Side-chain requirements of a minibinder for the head vertex assembly chaperone

The target is the head vertex assembly chaperone, or possibly one domain of it, with the sequence: MVMKSSEIHKKITEKREALIQNALNFVYEYLLKKTNDYNVTVSIPNEIIPSEIRSELVERLVKDGYGVSWSKSNDMYSSYSRLVVVINE

The starting design is a 68-residue minibinder with the sequence: RSPLEAALEFAREDPDLGAKAVANQMSLYGIDSVDELLEEARRNYPEFSEEFLEEFFEEVREKYEEEQ

Predicted starting complex, target first:
């Protein structure tokens, strides 16, 4: 089977978009479960978001009107960042 | 830390959403063996109880099969 360069580029683009959509849906679902009139924030471990799409995920969330930042979590054995998403009013 | 370890820690907070995340990545990356992921977790993350891992990966399997 022979694949042309353009078909390989198309498949790469489709996979990236699927990853972004899965990440957005994860964030939206978590926001719907956890936020209310009094709690407007969720915090997501960065590592469960594919690294290759993190910047674009942030861009899309900001365009959709969310506040986005990172926070650090530390414990004795590790230090990791969390993606913080805030519902702006 | 690894994506799998992060998903397992997140699943303590929200097991349904954690399982959906793993199942979706399995479908996107063409991973079709939940049992292989469970064995990886048993080997690499002994801090999680066997009962927790079995319950979590059964939920992953269920969601993965729904996606097929």
């Amino acid at each position: 089977m022979v694949m042309k360069s353009s078909e390989i580029h198309k498949k790469i683009t489709e996979k990236r978009e699927a990853l972004i959509q899965n990440a957005l849906n994860f964030v939206y679902e978590y926001l719907l479960k956890k936020t209310n009139d009094y709690n407007v924030t969720v915090s997501i471990p960065n590592e469960i978001i594919p690294s290759e799409i993190r910047s674009e995920l942030v861009e899309r969330l900001v365009k959709d009107g969310y506040g986005v930042s990172w926070s650090k979590s530390n414990d004795m054995y590790s230090s990791y960042s969390r993606l913080v998403v805030v519902i702006n009013e | 830390r690894s994506p799998l370890e992060a998903a397992l820690e997140f699943a303590r907070e929200d097991p349904d959403l954690g399982a959906k995340a793993v199942a979706n990545q399995m479908s996107l990356y063409g991973i079709d063996s939940v049992d292989e992921l469970l064995e990886e977790a048993r080997r690499n993350y002994p801090e999680f109880s066997e009962e927790f891992l079995e319950e979590f990966f059964e939920e992953v399997r269920e969601k993965y099969e729904e996606e097929q």

The site combines a helical face of the target, running from K15 to K34, with the segment from I44 to E52 and with Y80 and R82. Target residues L19, F26, Y30, P45 and I48 offer nonpolar surface, while N22, E29, K33, E47 and R82 offer polar or charged groups. The binder meets them mainly through its first two helices and the adjoining loops.

All structures and effects on binding described here are computed rather than measured. Each mutant is made from, and compared with, the best design so far, called the incumbent.

L17E, in the binder's second helix, gives a predicted loss against the starting design. The leucine rests against target F26, E29 and Y30, whereas the glutamate mutant cannot be placed with confidence. Its contacts are therefore unknown, but a carboxylate would plausibly be ill suited to aromatic surface beside another acid. The starting design remains the incumbent.

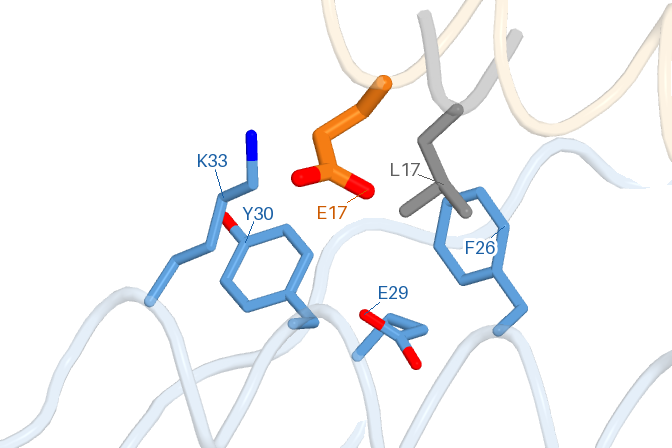
Binder mutation L17E, with the old side chain in gray, the new one in orange, and target F26, E29, Y30 and K33 in blue. Here and below, any dashes link polar atoms that lie close in one sampled model; the description keeps to bonds found in a majority of the models.

A21N, one turn further along that helix, gives a large predicted gain. Alanine touches only target F26; asparagine keeps that contact and adds a hydrogen bond to target N22. Elsewhere, binder Y29 gains a hydrogen bond to target E52, and binder D16 no longer lies near the like charge of target E29. The small amide probably suits a position where polar and aromatic surfaces meet. A21N is carried forward.

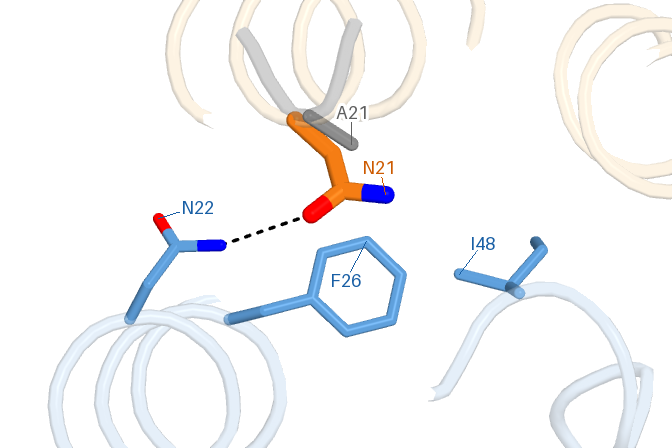
Binder mutation A21N with target N22, F26 and I48.

L17I leaves predicted binding about the same. Isoleucine preserves the leucine's contacts with target F26, E29 and Y30 and also reaches K33. This patch appears to accept either branching pattern in a hydrophobic side chain of this size. The incumbent keeps leucine.

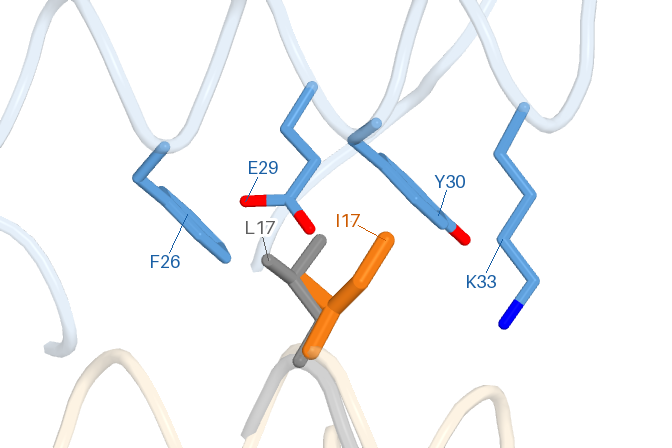
Binder mutation L17I with target F26, E29, Y30 and K33.

At the binder's N terminus, R1Q brings a predicted gain. Arginine lies against target E47 and Y80, and glutamine retains only Y80, but binder A6 now meets target I48 and binder E9 meets target P45. The first helix may settle better without the positive charge, which in the starting design lies close to target R82. This mutant becomes the incumbent.

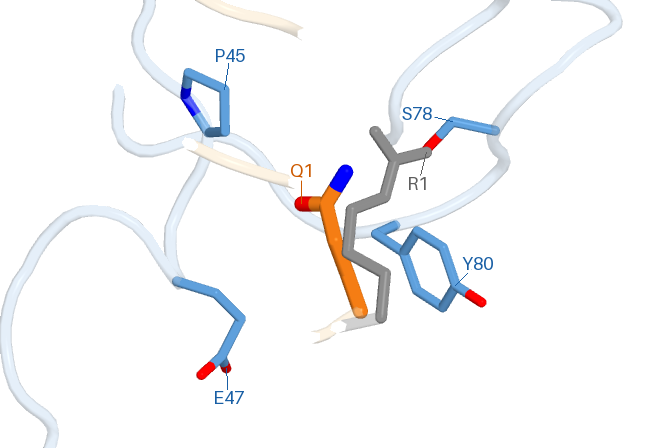
Binder mutation R1Q with target P45, E47, S78 and Y80.

L28W, late in the second helix, produces a large predicted loss. Leucine fits against target A18, L19 and N22, while tryptophan lies on K15, R16 and L19. Although binder N21 gains a hydrogen bond to the backbone of target I48, binder A6 and E9 lose their packing on target E47, I48 and P45. The bulky ring may be accommodated at the expense of the first helix, and it is not kept.

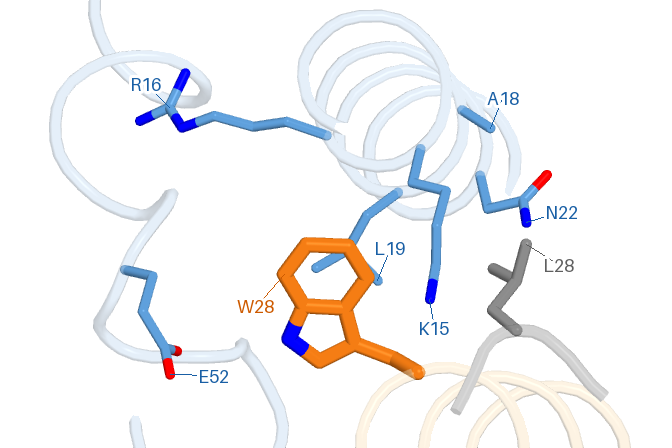
Binder mutation L28W with target K15, R16, A18, L19, N22 and E52.

The reversion N21A causes a large predicted loss. Alanine still touches target F26 but cannot form the hydrogen bond to N22. Binder E9 also parts from target P45 and R82, and binder F10 from target I44, suggesting that the asparagine helps position the wider interface. Asparagine stays.

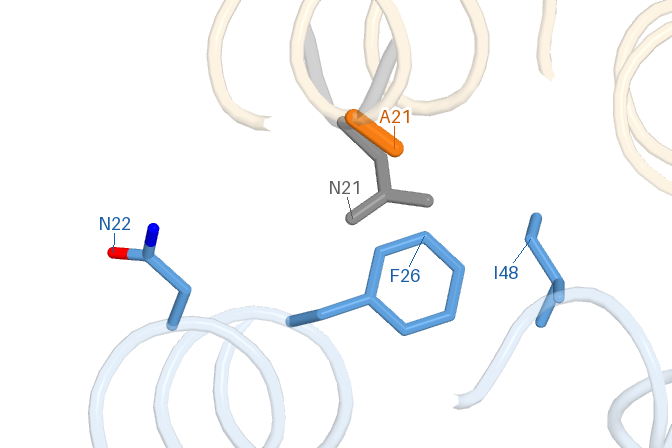
Binder mutation N21A with target N22, F26 and I48.

E13L, in the first helix, also gives a large predicted loss. Glutamate forms a hydrogen bond with target Y30 and a salt bridge with target R82, neither of which leucine can supply. The binder adopts a different pose, in which the leucine only grazes target E14 and A18. The glutamate's polar contacts probably help set the binder's orientation, and it is retained.

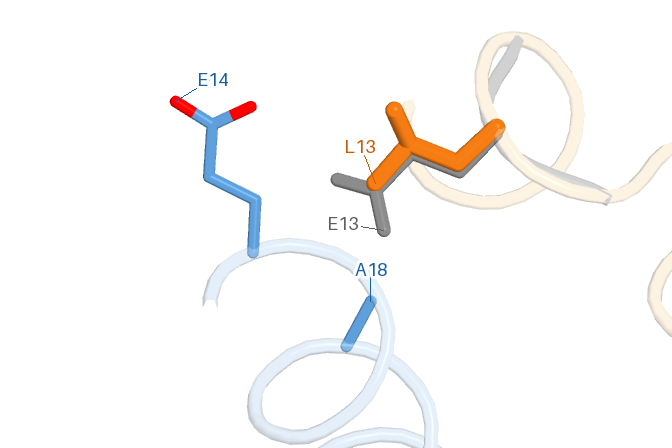
Binder mutation E13L with target E14 and A18, the old binder laid onto the new pose.

With Q1E, predicted binding is essentially unchanged. Both side chains lie against target Y80. Binder E9 loses target P45 and R82, while binder N24 and Y29 gain packing on target N22 and P50, respectively. Since neutral and acidic residues fare alike, the earlier gain here may owe more to removing arginine than to adding glutamine. The incumbent stands.

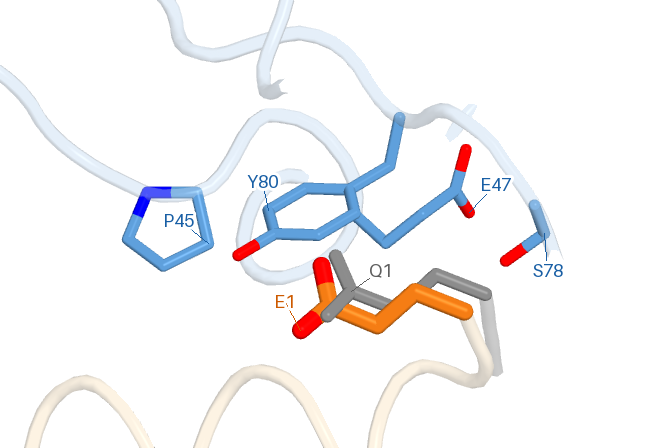
Binder mutation Q1E with target P45, E47, S78 and Y80.

R12H, in the first helix, yields neither a predicted gain nor a loss. Arginine only brushes target Y77, and histidine finds no lasting partner, so little seems to be at stake here. The mutation is not adopted.

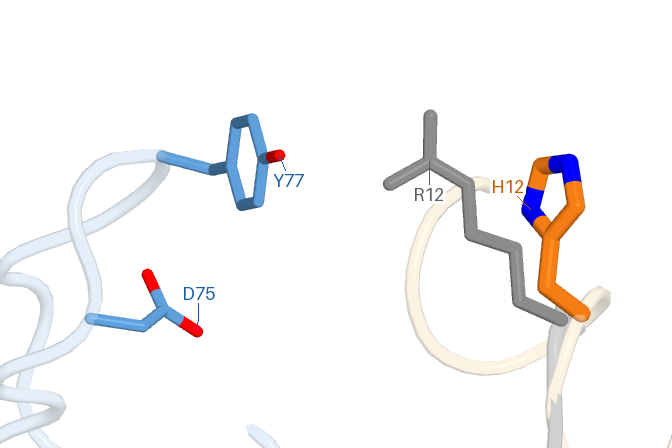
Binder mutation R12H with target D75 and Y77.

A6Y, earlier in the same helix, leads to a large predicted loss. Alanine sits against target E47 and I48; tyrosine instead contacts P45, E47 and Y80. Binder Q1 loses target Y80, and binder E9 loses target P45 and R82. The ring appears to take over surface that its neighbours already use, and may keep the helix from approaching closely. Alanine is kept.

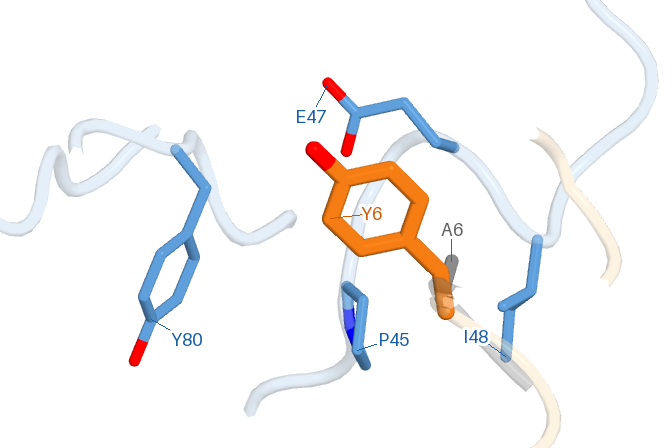
Binder mutation A6Y with target P45, E47, I48 and Y80.

Q25L, in the second helix, gives a predicted gain. Glutamine forms a hydrogen bond to the backbone of target I48, whereas leucine makes only glancing contact with target L19, N22, I48 and P50. These contacts do not explain the gain, although a nonpolar side chain may cost less to remove from water in such largely hydrophobic surroundings. Q25L joins A21N and R1Q in the incumbent.

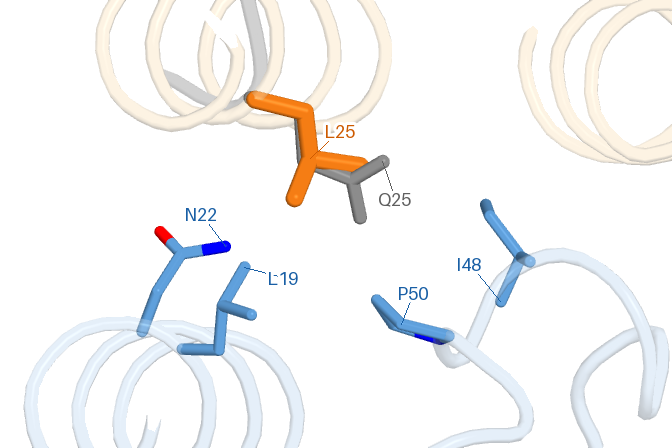
Binder mutation Q25L with target L19, N22, I48 and P50.

L17K results in a large predicted loss. The leucine's packing on target F26, E29 and Y30 disappears, the binder takes another pose, and the lysine has no consistent contact, even with the oppositely charged E29. Together with the glutamate and isoleucine mutants, this suggests that the position needs hydrophobic character and tolerates neither charge. Leucine remains.

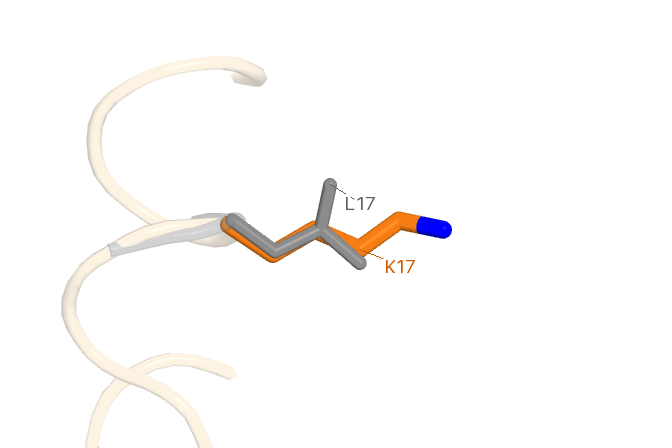
Binder mutation L17K, the old binder laid onto the new pose, with no target residue close enough to draw.

N21A, now made in the incumbent carrying L25, again gives a large predicted loss. Alanine touches target F26 and I48, but the hydrogen bond to N22 is gone and the pose shifts. Binder L28 picks up target P50, while binder Q1 and A6 lose target Y80, E47 and I48. The asparagine thus appears to matter with either residue at position 25, and it is retained.

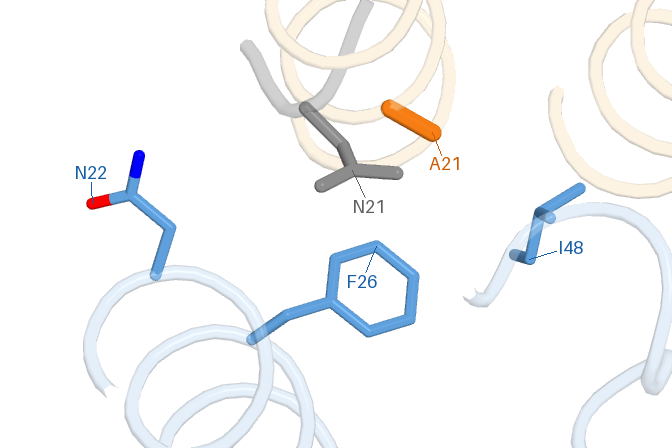
Binder mutation N21A with target N22, F26 and I48.

E9L, in the first helix, makes no appreciable difference to predicted binding. Glutamate lies against target P45 and forms a salt bridge with R82; leucine contacts target Y80 instead, and binder Q1 gains target E47. The new packing may offset the lost ion pair, or that pair may contribute little. The incumbent is unchanged.

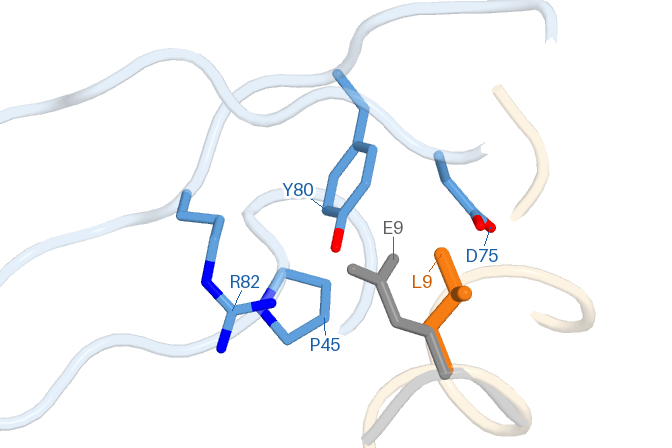
Binder mutation E9L with target P45, D75, Y80 and R82.

D14N, in the loop between the first two helices, incurs a predicted loss. Aspartate forms a salt bridge with target K33, while the neutral asparagine rests on target Y30. Binder A6, E9 and F10 also lose contact with target I48, P45 and I44, respectively. Because the two side chains are similar in size, the missing charge is the likely cause. Aspartate stays.

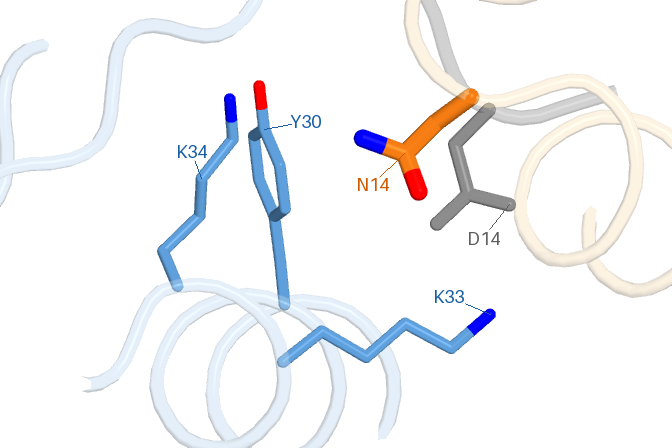
Binder mutation D14N with target Y30, K33 and K34.

L28W, repeated with L25 present, again brings a large predicted loss. Tryptophan gives up the leucine's contacts with target A18 and N22, lies against K15, R16, L19 and E52, and forms a backbone hydrogen bond to K15. Binder N21 and N24 gain contacts too, but binder A6 loses target I48, and binder E9 loses target P45 and R82. New contacts along the second helix seem not to repay the disturbance of the first, and the mutant is set aside.

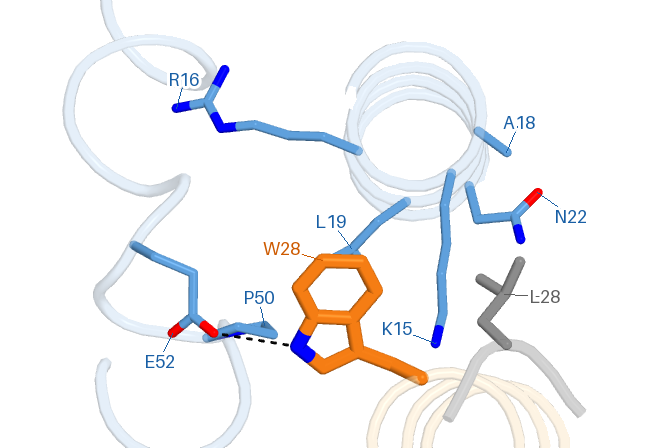
Binder mutation L28W with target K15, R16, A18, L19, N22, P50 and E52.

D16M, at the start of the second helix, is neutral for predicted binding. Aspartate has only marginal contact with target K33, and methionine has no persistent contact at all, as would fit a position on the rim of the interface. It is not carried forward.

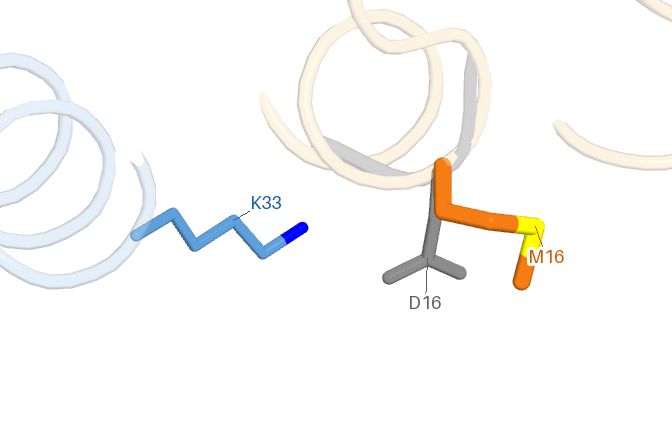
Binder mutation D16M with target K33.

R42K, in the third helix, likewise leaves predicted binding about level. Neither residue engages the target steadily, and the exchange preserves the charge. The incumbent keeps arginine.

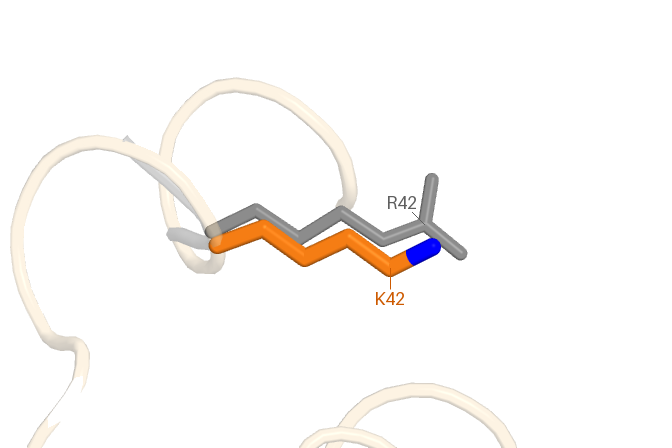
Binder mutation R42K, with no target residue close enough to draw.

The best design overall carries R1Q, A21N and Q25L. It shows a large predicted gain over the start, and its interface is modelled with confidence. Its sequence is: QSPLEAALEFAREDPDLGAKNVANLMSLYGIDSVDELLEEARRNYPEFSEEFLEEFFEEVREKYEEEQ

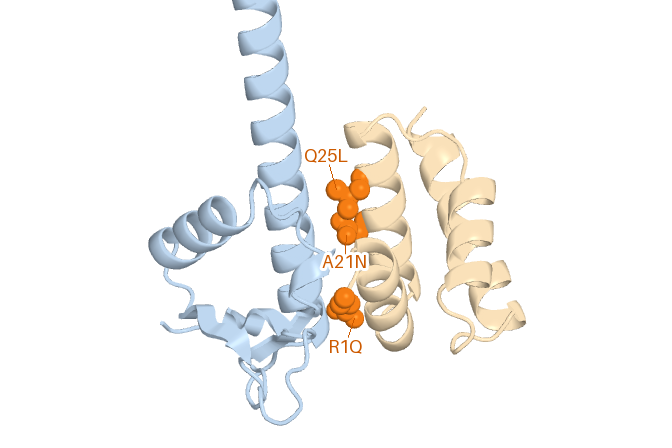
The final complex, with the target in pale blue, the binder in pale orange and the side chains that differ from the start as orange spheres.

The predictions favor a hydrophobic centre held in place by specific polar contacts. Binder position 17 needs an aliphatic residue, leucine or isoleucine, against target F26 and Y30. Binder F10 spans those rings and target I44, P45 and I48, although no mutant tests it. Around this centre, the preferred binder residues are asparagine at 21 for target N22, aspartate at 14 for target K33, and glutamate at 13 for target Y30 and, in the final model, K34. Binder K20, N24 and Y29 add untested polar contacts with target E29, N22 and E52, respectively.

The predictions also favor a small residue at binder position 6, leucine at 25 and 28, and glutamine or glutamate over arginine at 1, while positions 9, 12, 16 and 42 tolerate the replacements tried. They weigh against a charge at 17, the loss of the polar interactions at 13, 14 and 21, and bulky aromatic rings at 6 and 28, even where those rings make new contacts.